The starting design is an 88-residue, largely helical minibinder, and it has no well-defined position on its target, a probable molybdenum cofactor guanylyltransferase from unclassified Candidatus Bathyarchaeota. Every structure and binding outcome here is a computed prediction, with no affinity measurement to back it.

Target sequence: MVTNEMRLPLLKRSAVILAGGFSKRFGQDKGLVQLLGKPLILHVLDTISGVVDETVVVVSSEGQIDPIECLLQGKANIVVDKGRTQSPLIGASTGFGNAKGKYSLLLPCDTPFVSSHIASLLLDLCINKSAVIPRWPNGYIEPLQAVYHTKSALTATKTALKEKKLDLRSMIAHLKSIRYVSTLVLEQIDSELLTFFNINTLEDLRKAEYKFKVDTKMS

Starting binder sequence: MKKLSKKQIKDFEKLYKSLAAYAKKVNGKPQKKFVKNLKKILKLAKKGASIKKILKELSKLKEKQIGYNDEPNNYLIAKVHSFMRQIA

In silico complex, binder last:
Amino acid sequence: MVTNEMRLPLLKRSAVILAGGFSKRFGQDKGLVQLLGKPLILHVLDTISGVVDETVVVVSSEGQIDPIECLLQGKANIVVDKGRTQSPLIGASTGFGNAKGKYSLLLPCDTPFVSSHIASLLLDLCINKSAVIPRWPNGYIEPLQAVYHTKSALTATKTALKEKKLDLRSMIAHLKSIRYVSTLVLEQIDSELLTFFNINTLEDLRKAEYKFKVDTKMS
Amino acid sequence: MKKLSKKQIKDFEKLYKSLAAYAKKVNGKPQKKFVKNLKKILKLAKKGASIKKILKELSKLKEKQIGYNDEPNNYLIAKVHSFMRQIA
């Protein structure tokens, strides 16, 4: 039975972008690293904004708020992960706690080629499931480009944190009813699986610049 | 109401043919039923049904298939999903 606590329409879909990482290699916050003159976090946000109702950006310190807010110009709700330890699990817990959508798409800020088509598919598939998670043929999963039932995932993060765990797999271990989607299926939408390409080094950035030029010319 | 173009109908026919072959290879009841229903929707498109109507029918088809949590059914859903976004 649904309580009549809210008079406004419930949001269906949120994005939660983890933007707390500092890159020693680039000497700056990872989300602010630029790909062809555009910050990585904006590449991600602009792409997925059309498939979600709201976006929550999780930063790791108060000092990140103003630079990120200036960049995003109100496109997202920026929240601070106040934990002493930086981890994807803590960031996800903060993000899920601030997300208003029934389902949340959890994303990093460093995948500039994230696919809106894959994102919308994963969101569609998360009907009556606690999560929809991409899985590689070798069994590896992509928990940081996956959809979660927001309330269930929030509870699972808190349980894993009480157990002193810091990884997203520990949260997933507390979820029931998970749908795994093979990356072989996702290749039907994004043949190179560029949606999973992370920018961690200058070499990655150079590869991304080349791929961006090829992608733009082919579209 | 806008209809699918000649190119979009041709693309839809290619999709159907590909998925019918896949369903035959997998030889599963859920996949065969999916493809049978997909053929009905293709016929509606050829008779001039609007893009809005076709998207609605394709969405219903996907929703019925979501209950099956395995790779063959996820594949069918992903292919139809991609086509829906191409014609939207």

Each trial mutates the running best and is compared with it. Mutations are always in the binder.

## Trial 1: Y75N

Y75N replaces an aromatic ring in helix 4 with a small amide. With the starting design's placement uncertain, Y75 has no known partner. The result is a predicted loss. The mutant's placement is just as uncertain, so contacts offer no explanation.

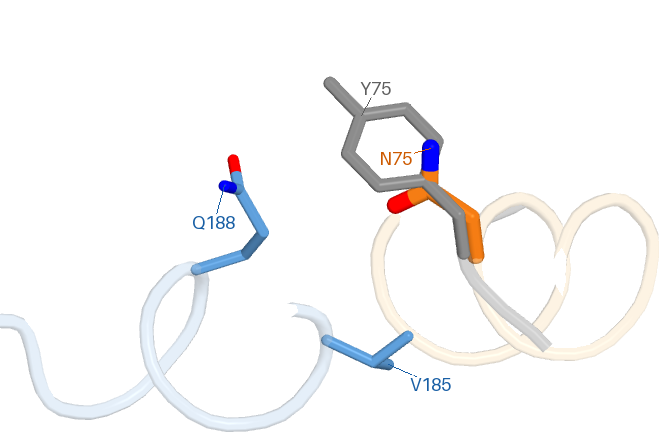
Y75N near target V185 and Q188, with the old side chain gray, the new one orange and target residues blue. Only one of the repeated predictions is pictured each time, with dashes for its possible hydrogen bonds; some don't hold up in repeat predictions, and the text doesn't count them.

## Trial 2: Q65D

Q65D puts a short acid in helix 3, replacing a glutamine with no established target contact. The mutant underperforms in silico and still lacks a dependable pose.

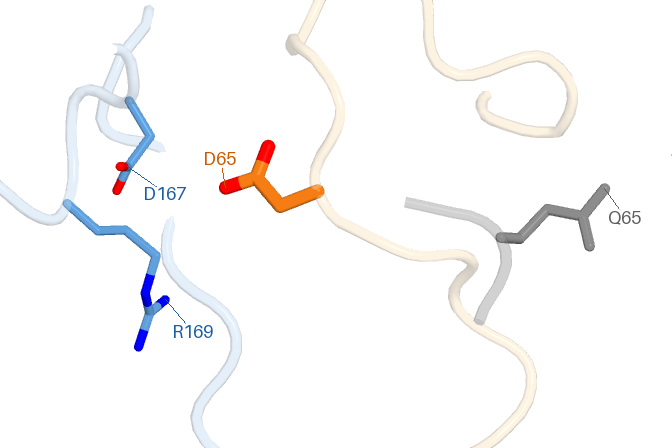
Q65D with target D167 and R169, the old binder overlaid on the new pose.

## Trial 3: K62R

K62R keeps a positive charge in helix 3 but spreads it over a guanidinium group. What K62 touches is unresolved. Conservative as it is, the swap brings a predicted loss, and the arginine cannot be assigned a partner either.

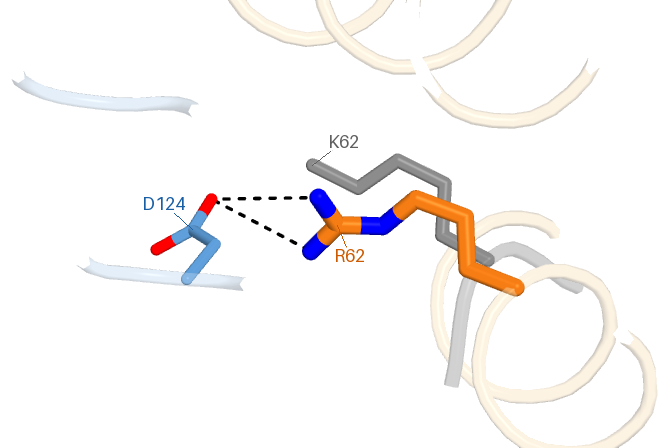
K62R beside target D124.

## Trial 4: E71K

E71K reverses a charge in helix 4, where E71 has no reliable contacts in the starting model. This underperforms in silico. Without a settled complex, the result cannot be traced to repulsion from any particular target residue.

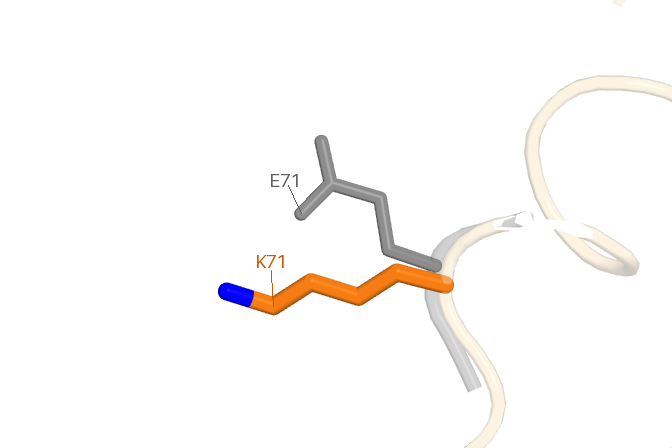
E71K, with the old binder overlaid on the new pose and no target residue near enough to draw.

## Trial 5: N69E

N69E adds length and negative charge in the loop between helices 3 and 4. The partners of N69 are unknown at this stage. A predicted loss follows, and the binder's position stays undefined.

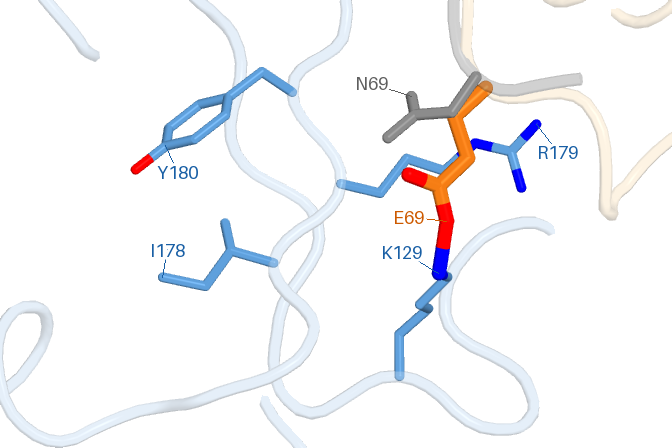
N69E with target K129, I178, R179 and Y180.

## Trial 6: A78G

A78G removes a methyl group from helix 4, at a position with no trustworthy contacts. The mutant underperforms in silico and remains unplaced. Glycine tends to destabilize helices, which may contribute.

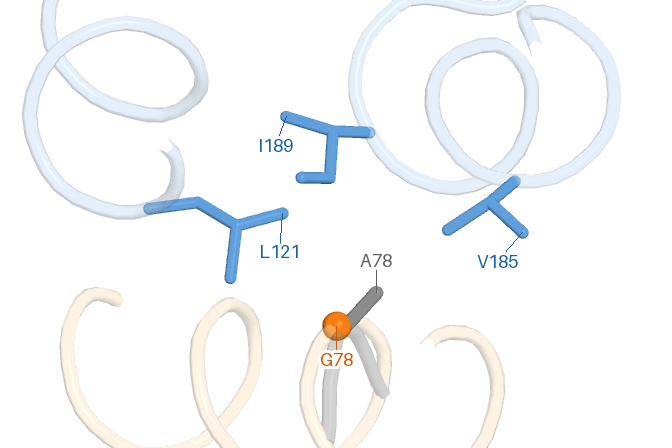
A78G with target L121, V185 and I189.

## Trial 7: N69W

N69W puts a bulky indole in place of the loop asparagine, whose contacts are still undetermined. It gives a predicted loss. The extra surface produces no credible docking, and the starting design remains the running best.

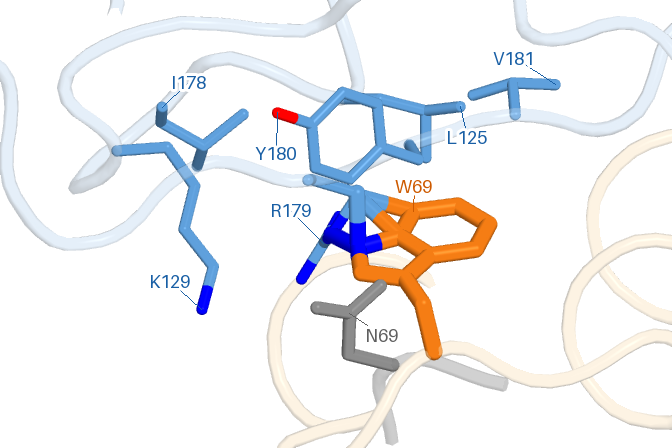
N69W among target L125, K129 and I178 through V181.

## Trial 8: N74H

N74H exchanges an amide in helix 4, with no assignable partner, for an imidazole ring. The mutant outperforms the starting design in silico and becomes the running best.

The binder now has a pose that can be interpreted. H74 hydrogen-bonds to target R179, on a strand, and rests against both that arginine and V185, on a helix. Histidine offers a flat face along with hydrogen-bonding nitrogens, a combination that probably suits this partly polar, partly hydrophobic spot better than asparagine does.

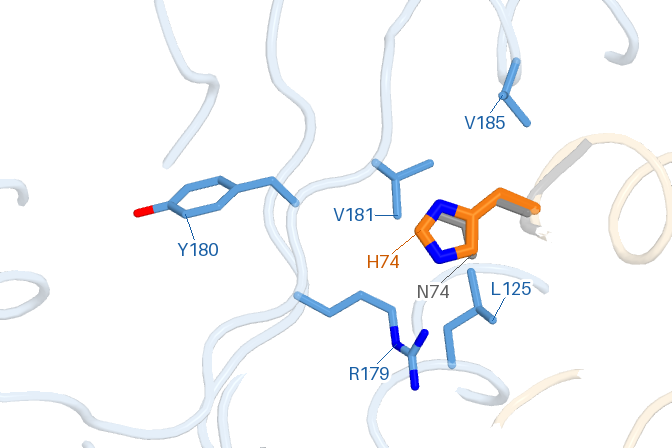
N74H with target L125, R179, Y180, V181 and V185.

## Trial 9: R85F

R85F replaces a charged side chain near the end of helix 4 with a hydrophobic ring. R85 hydrogen-bonds to target S116, H117 and S120 and lies against H117. The change yields a predicted gain and is carried forward.

F85 nestles among target V2, M6, H117 and S120, bridging the target's N-terminal segment and the helix that carries H117. The arginine's hydrogen bonds disappear, as do those from binder H81 to target S120 and D124. Covering the nonpolar V2 and M6 is apparently worth more than these polar interactions, which have to compete with water.

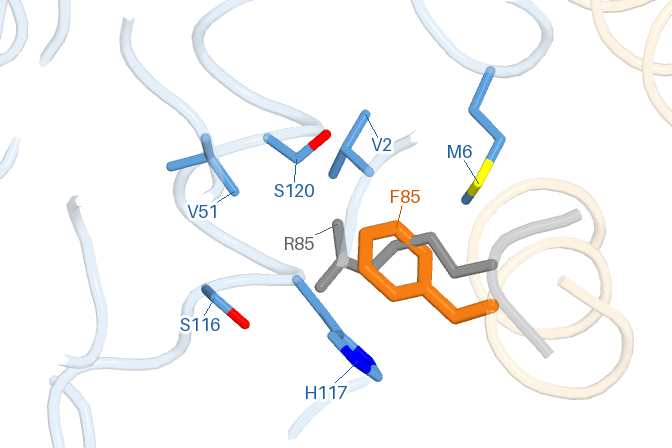
R85F with target V2, M6, S116, H117 and S120.

## Trial 10: S59T, N69D, M84Q

S59T changes a helix 3 serine that hydrogen-bonds to the backbone of target E5. N69D adds a charge to the loop residue, which only grazes target I178, R179 and Y180. M84Q makes a helix 4 side chain more polar where it touches target M6. Together they give a large predicted gain, and all three enter the running best.

T59 retains the backbone hydrogen bond and also meets target L8, plausibly through its added methyl group. D69 lies against target R179 and forms a salt bridge with it, while Q84 stays in contact with M6. R179 gives up its hydrogen bonds to binder H74 and the backbone of binder Y68.

The new packing and charge pairing are both reasonable sources of the gain, but no mutation is isolated. Nor is negative charge at 69 enough in itself, since N69E gives a predicted loss in the unplaced starting design.

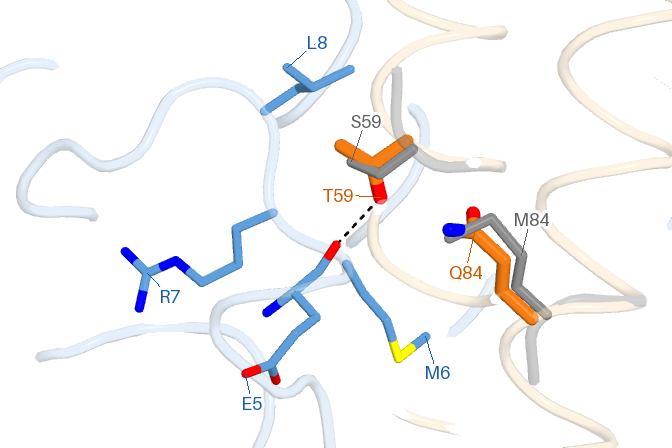
S59T and M84Q with target E5, M6, R7 and L8.

## Trial 11: K52Y, L55V, S82Q

In helix 3, K52Y replaces a lysine that lies against target E5 and forms a salt bridge with it, and L55V shortens a leucine touching target M6. In helix 4, S82Q enlarges a residue at the fringe of target Q188 and I189. The combination underperforms in silico and is dropped.

Y52 still touches E5 but cannot pair with its charge. V55 contacts E5 and M6, Q82 remains peripheral, and binder F85 loses touch with target S120. The missing salt bridge is a likely cost, although the three effects cannot be separated.

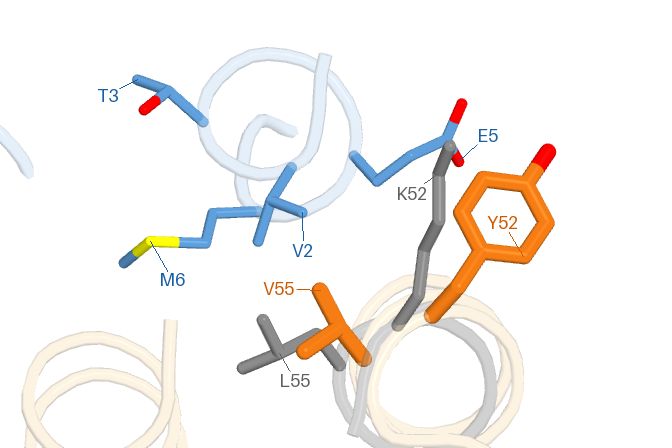
L55V and K52Y with target V2, T3, E5 and M6.

## Trial 12: F85K

F85K substitutes a flexible, charged chain for the ring that sits among target V2, M6, H117 and S120. The predicted loss is large, so F85 stays.

K85 touches only H117. The effects extend to binder helix 3, where K52 no longer packs against target E5, L55 leaves M6, and T59 loses its hydrogen bond to the E5 backbone. This suggests that the ring helps hold the target's N-terminal segment where helix 3 can reach it, and agrees with the predicted preference for phenylalanine over arginine in trial 9.

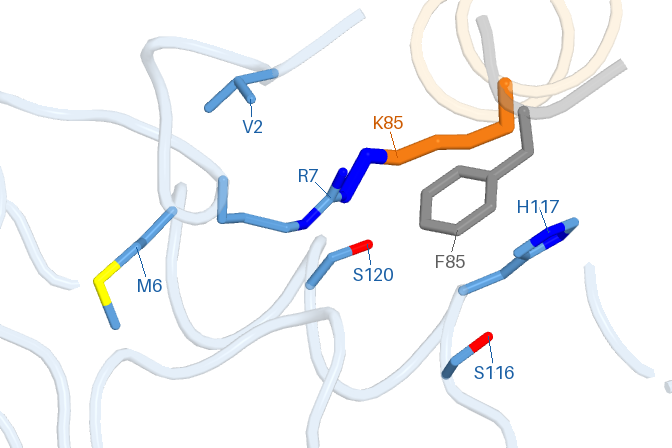
F85K with target V2, M6, R7, S116, H117 and S120.

## Trial 13: D69A, H74D, F85R

D69A removes the loop's salt bridge to target R179. H74D puts an acid in place of the ring lying against target R179 and V185. F85R restores the original arginine where phenylalanine contacts target V2, M6, H117 and S120. This variant underperforms by a wide margin in silico and is not kept.

A69 still touches R179, and D74 takes over the salt bridge while staying against V185. R85 again hydrogen-bonds to S116, H117 and S120, and binder I66 picks up target I127. However, K52, L55 and T59 lose the same contacts as in trial 12. That repeated pattern points to removal of the F85 ring as a major cause, though the other mutations may contribute.

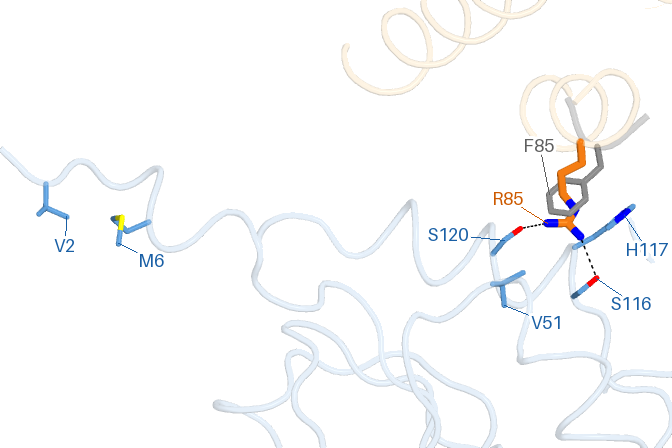
F85R with target V2, M6, S116, H117 and S120.

## Trial 14: H81M

H81M changes a helix 4 histidine that hydrogen-bonds to the backbone of target H117 and L121 and sits against S120 and L121. The outcome is a predicted loss, leaving the running best unchanged.

M81 touches S120, L121 and D124 but makes none of those hydrogen bonds. Elsewhere, binder K62 gains a hydrogen bond to the backbone of target M6, binder I66 reaches target L8, and binder H74 reaches target L125. These additions evidently do not compensate. Unlike position 85, this site seems to need a polar group that can satisfy the target backbone.

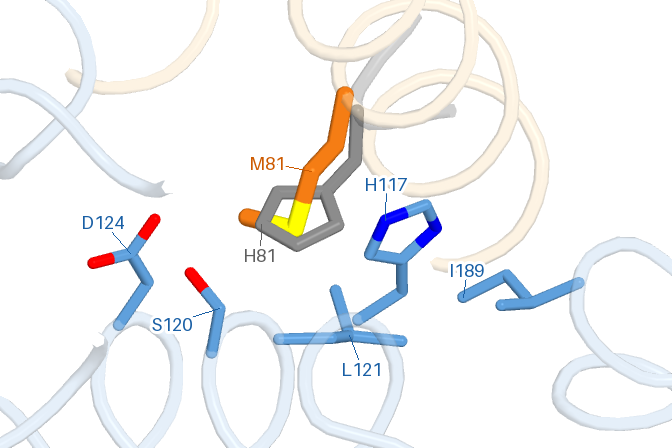
H81M with target H117, S120, L121, D124 and I189.

## Trial 15: K52E, L55M, Y75H

K52E reverses the charge of the lysine paired with target E5. L55M puts a more flexible chain in place of the leucine against target M6, and Y75H shrinks the ring that touches target Q188. The set underperforms in silico and is discarded.

M55 and H75 keep their predecessors' partners, but E52 now holds a negative charge close to E5. Binder F85 gains contact with target S116, while binder A88 loses target M6. Repulsion in place of attraction is the simplest explanation, and it fits trial 11, though neither trial changes position 52 alone.

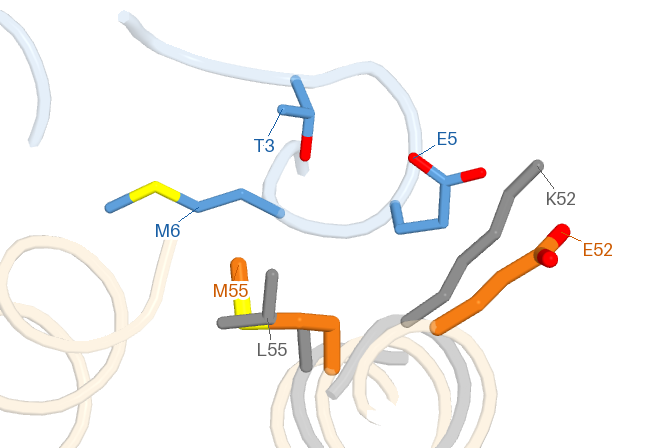
L55M and K52E with target T3, E5 and M6.

## Trial 16: E71D

E71D shortens, by one methylene, the helix 4 glutamate that leans against target V185. Despite the conserved charge, it brings a large predicted loss and is not carried forward.

D71 has no persistent contact with the target. Binder L55 also separates from target M6, and the backbone of binder I66 loses its hydrogen bond to target R179. Glutamate's longer aliphatic stem probably provides the reach to V185, and aspartate is generally less favorable in a helix. The distant changes suggest that the binder shifts as a whole.

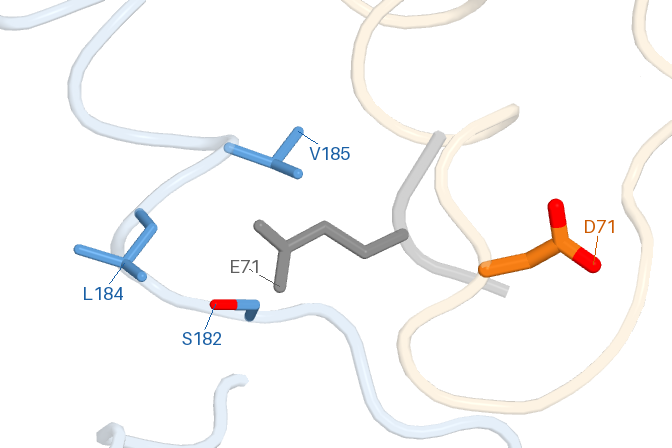
E71D with target S182, L184 and V185.

## The overall best design

The best design is the one from trial 10, carrying S59T, N69D, H74 from N74H, M84Q and F85 from R85F. It shows a large predicted gain over the start and has a confidently modelled interface, formed mainly by helices 3 and 4 and the loop between them.

Final binder sequence: MKKLSKKQIKDFEKLYKSLAAYAKKVNGKPQKKFVKNLKKILKLAKKGASIKKILKELTKLKEKQIGYDDEPNHYLIAKVHSFQFQIA

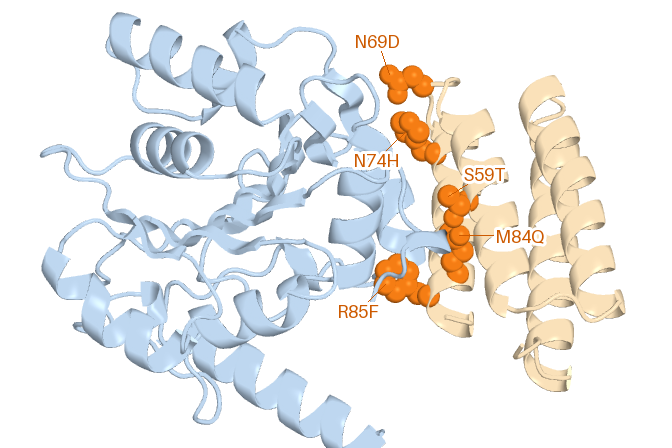
The whole final complex, with the target pale blue, the binder pale orange and side chains that differ from the start as orange spheres.

## What this target wants from a binder

Near the target's N-terminus, the predictions favor hydrophobic cover for V2 and M6. Binder F85 is the best-supported choice, with L55, Q84 and A88 also bordering M6. Alongside, they favor a positive residue at 52 facing target E5, and threonine at 59 to hydrogen-bond to the E5 backbone while touching target L8. These last two preferences come from combined mutations and are less certain.

Along the target helix spanning H117 to L125, the predictions favor histidine at binder 81 for its hydrogen bonds to the backbone. Binder K62 pairs with target D124, and binder I66 and I77 cover target L125, although these roles rest on the modelled structure alone.

Around target R179 and V185, the favored arrangement is histidine at binder 74, a full-length glutamate at 71 and, more tentatively, aspartate at 69 to pair with the arginine.

The predictions argue against lysine or arginine at 85, methionine at 81, a shortened acid at 71 and, probably, giving up the positive charge at 52.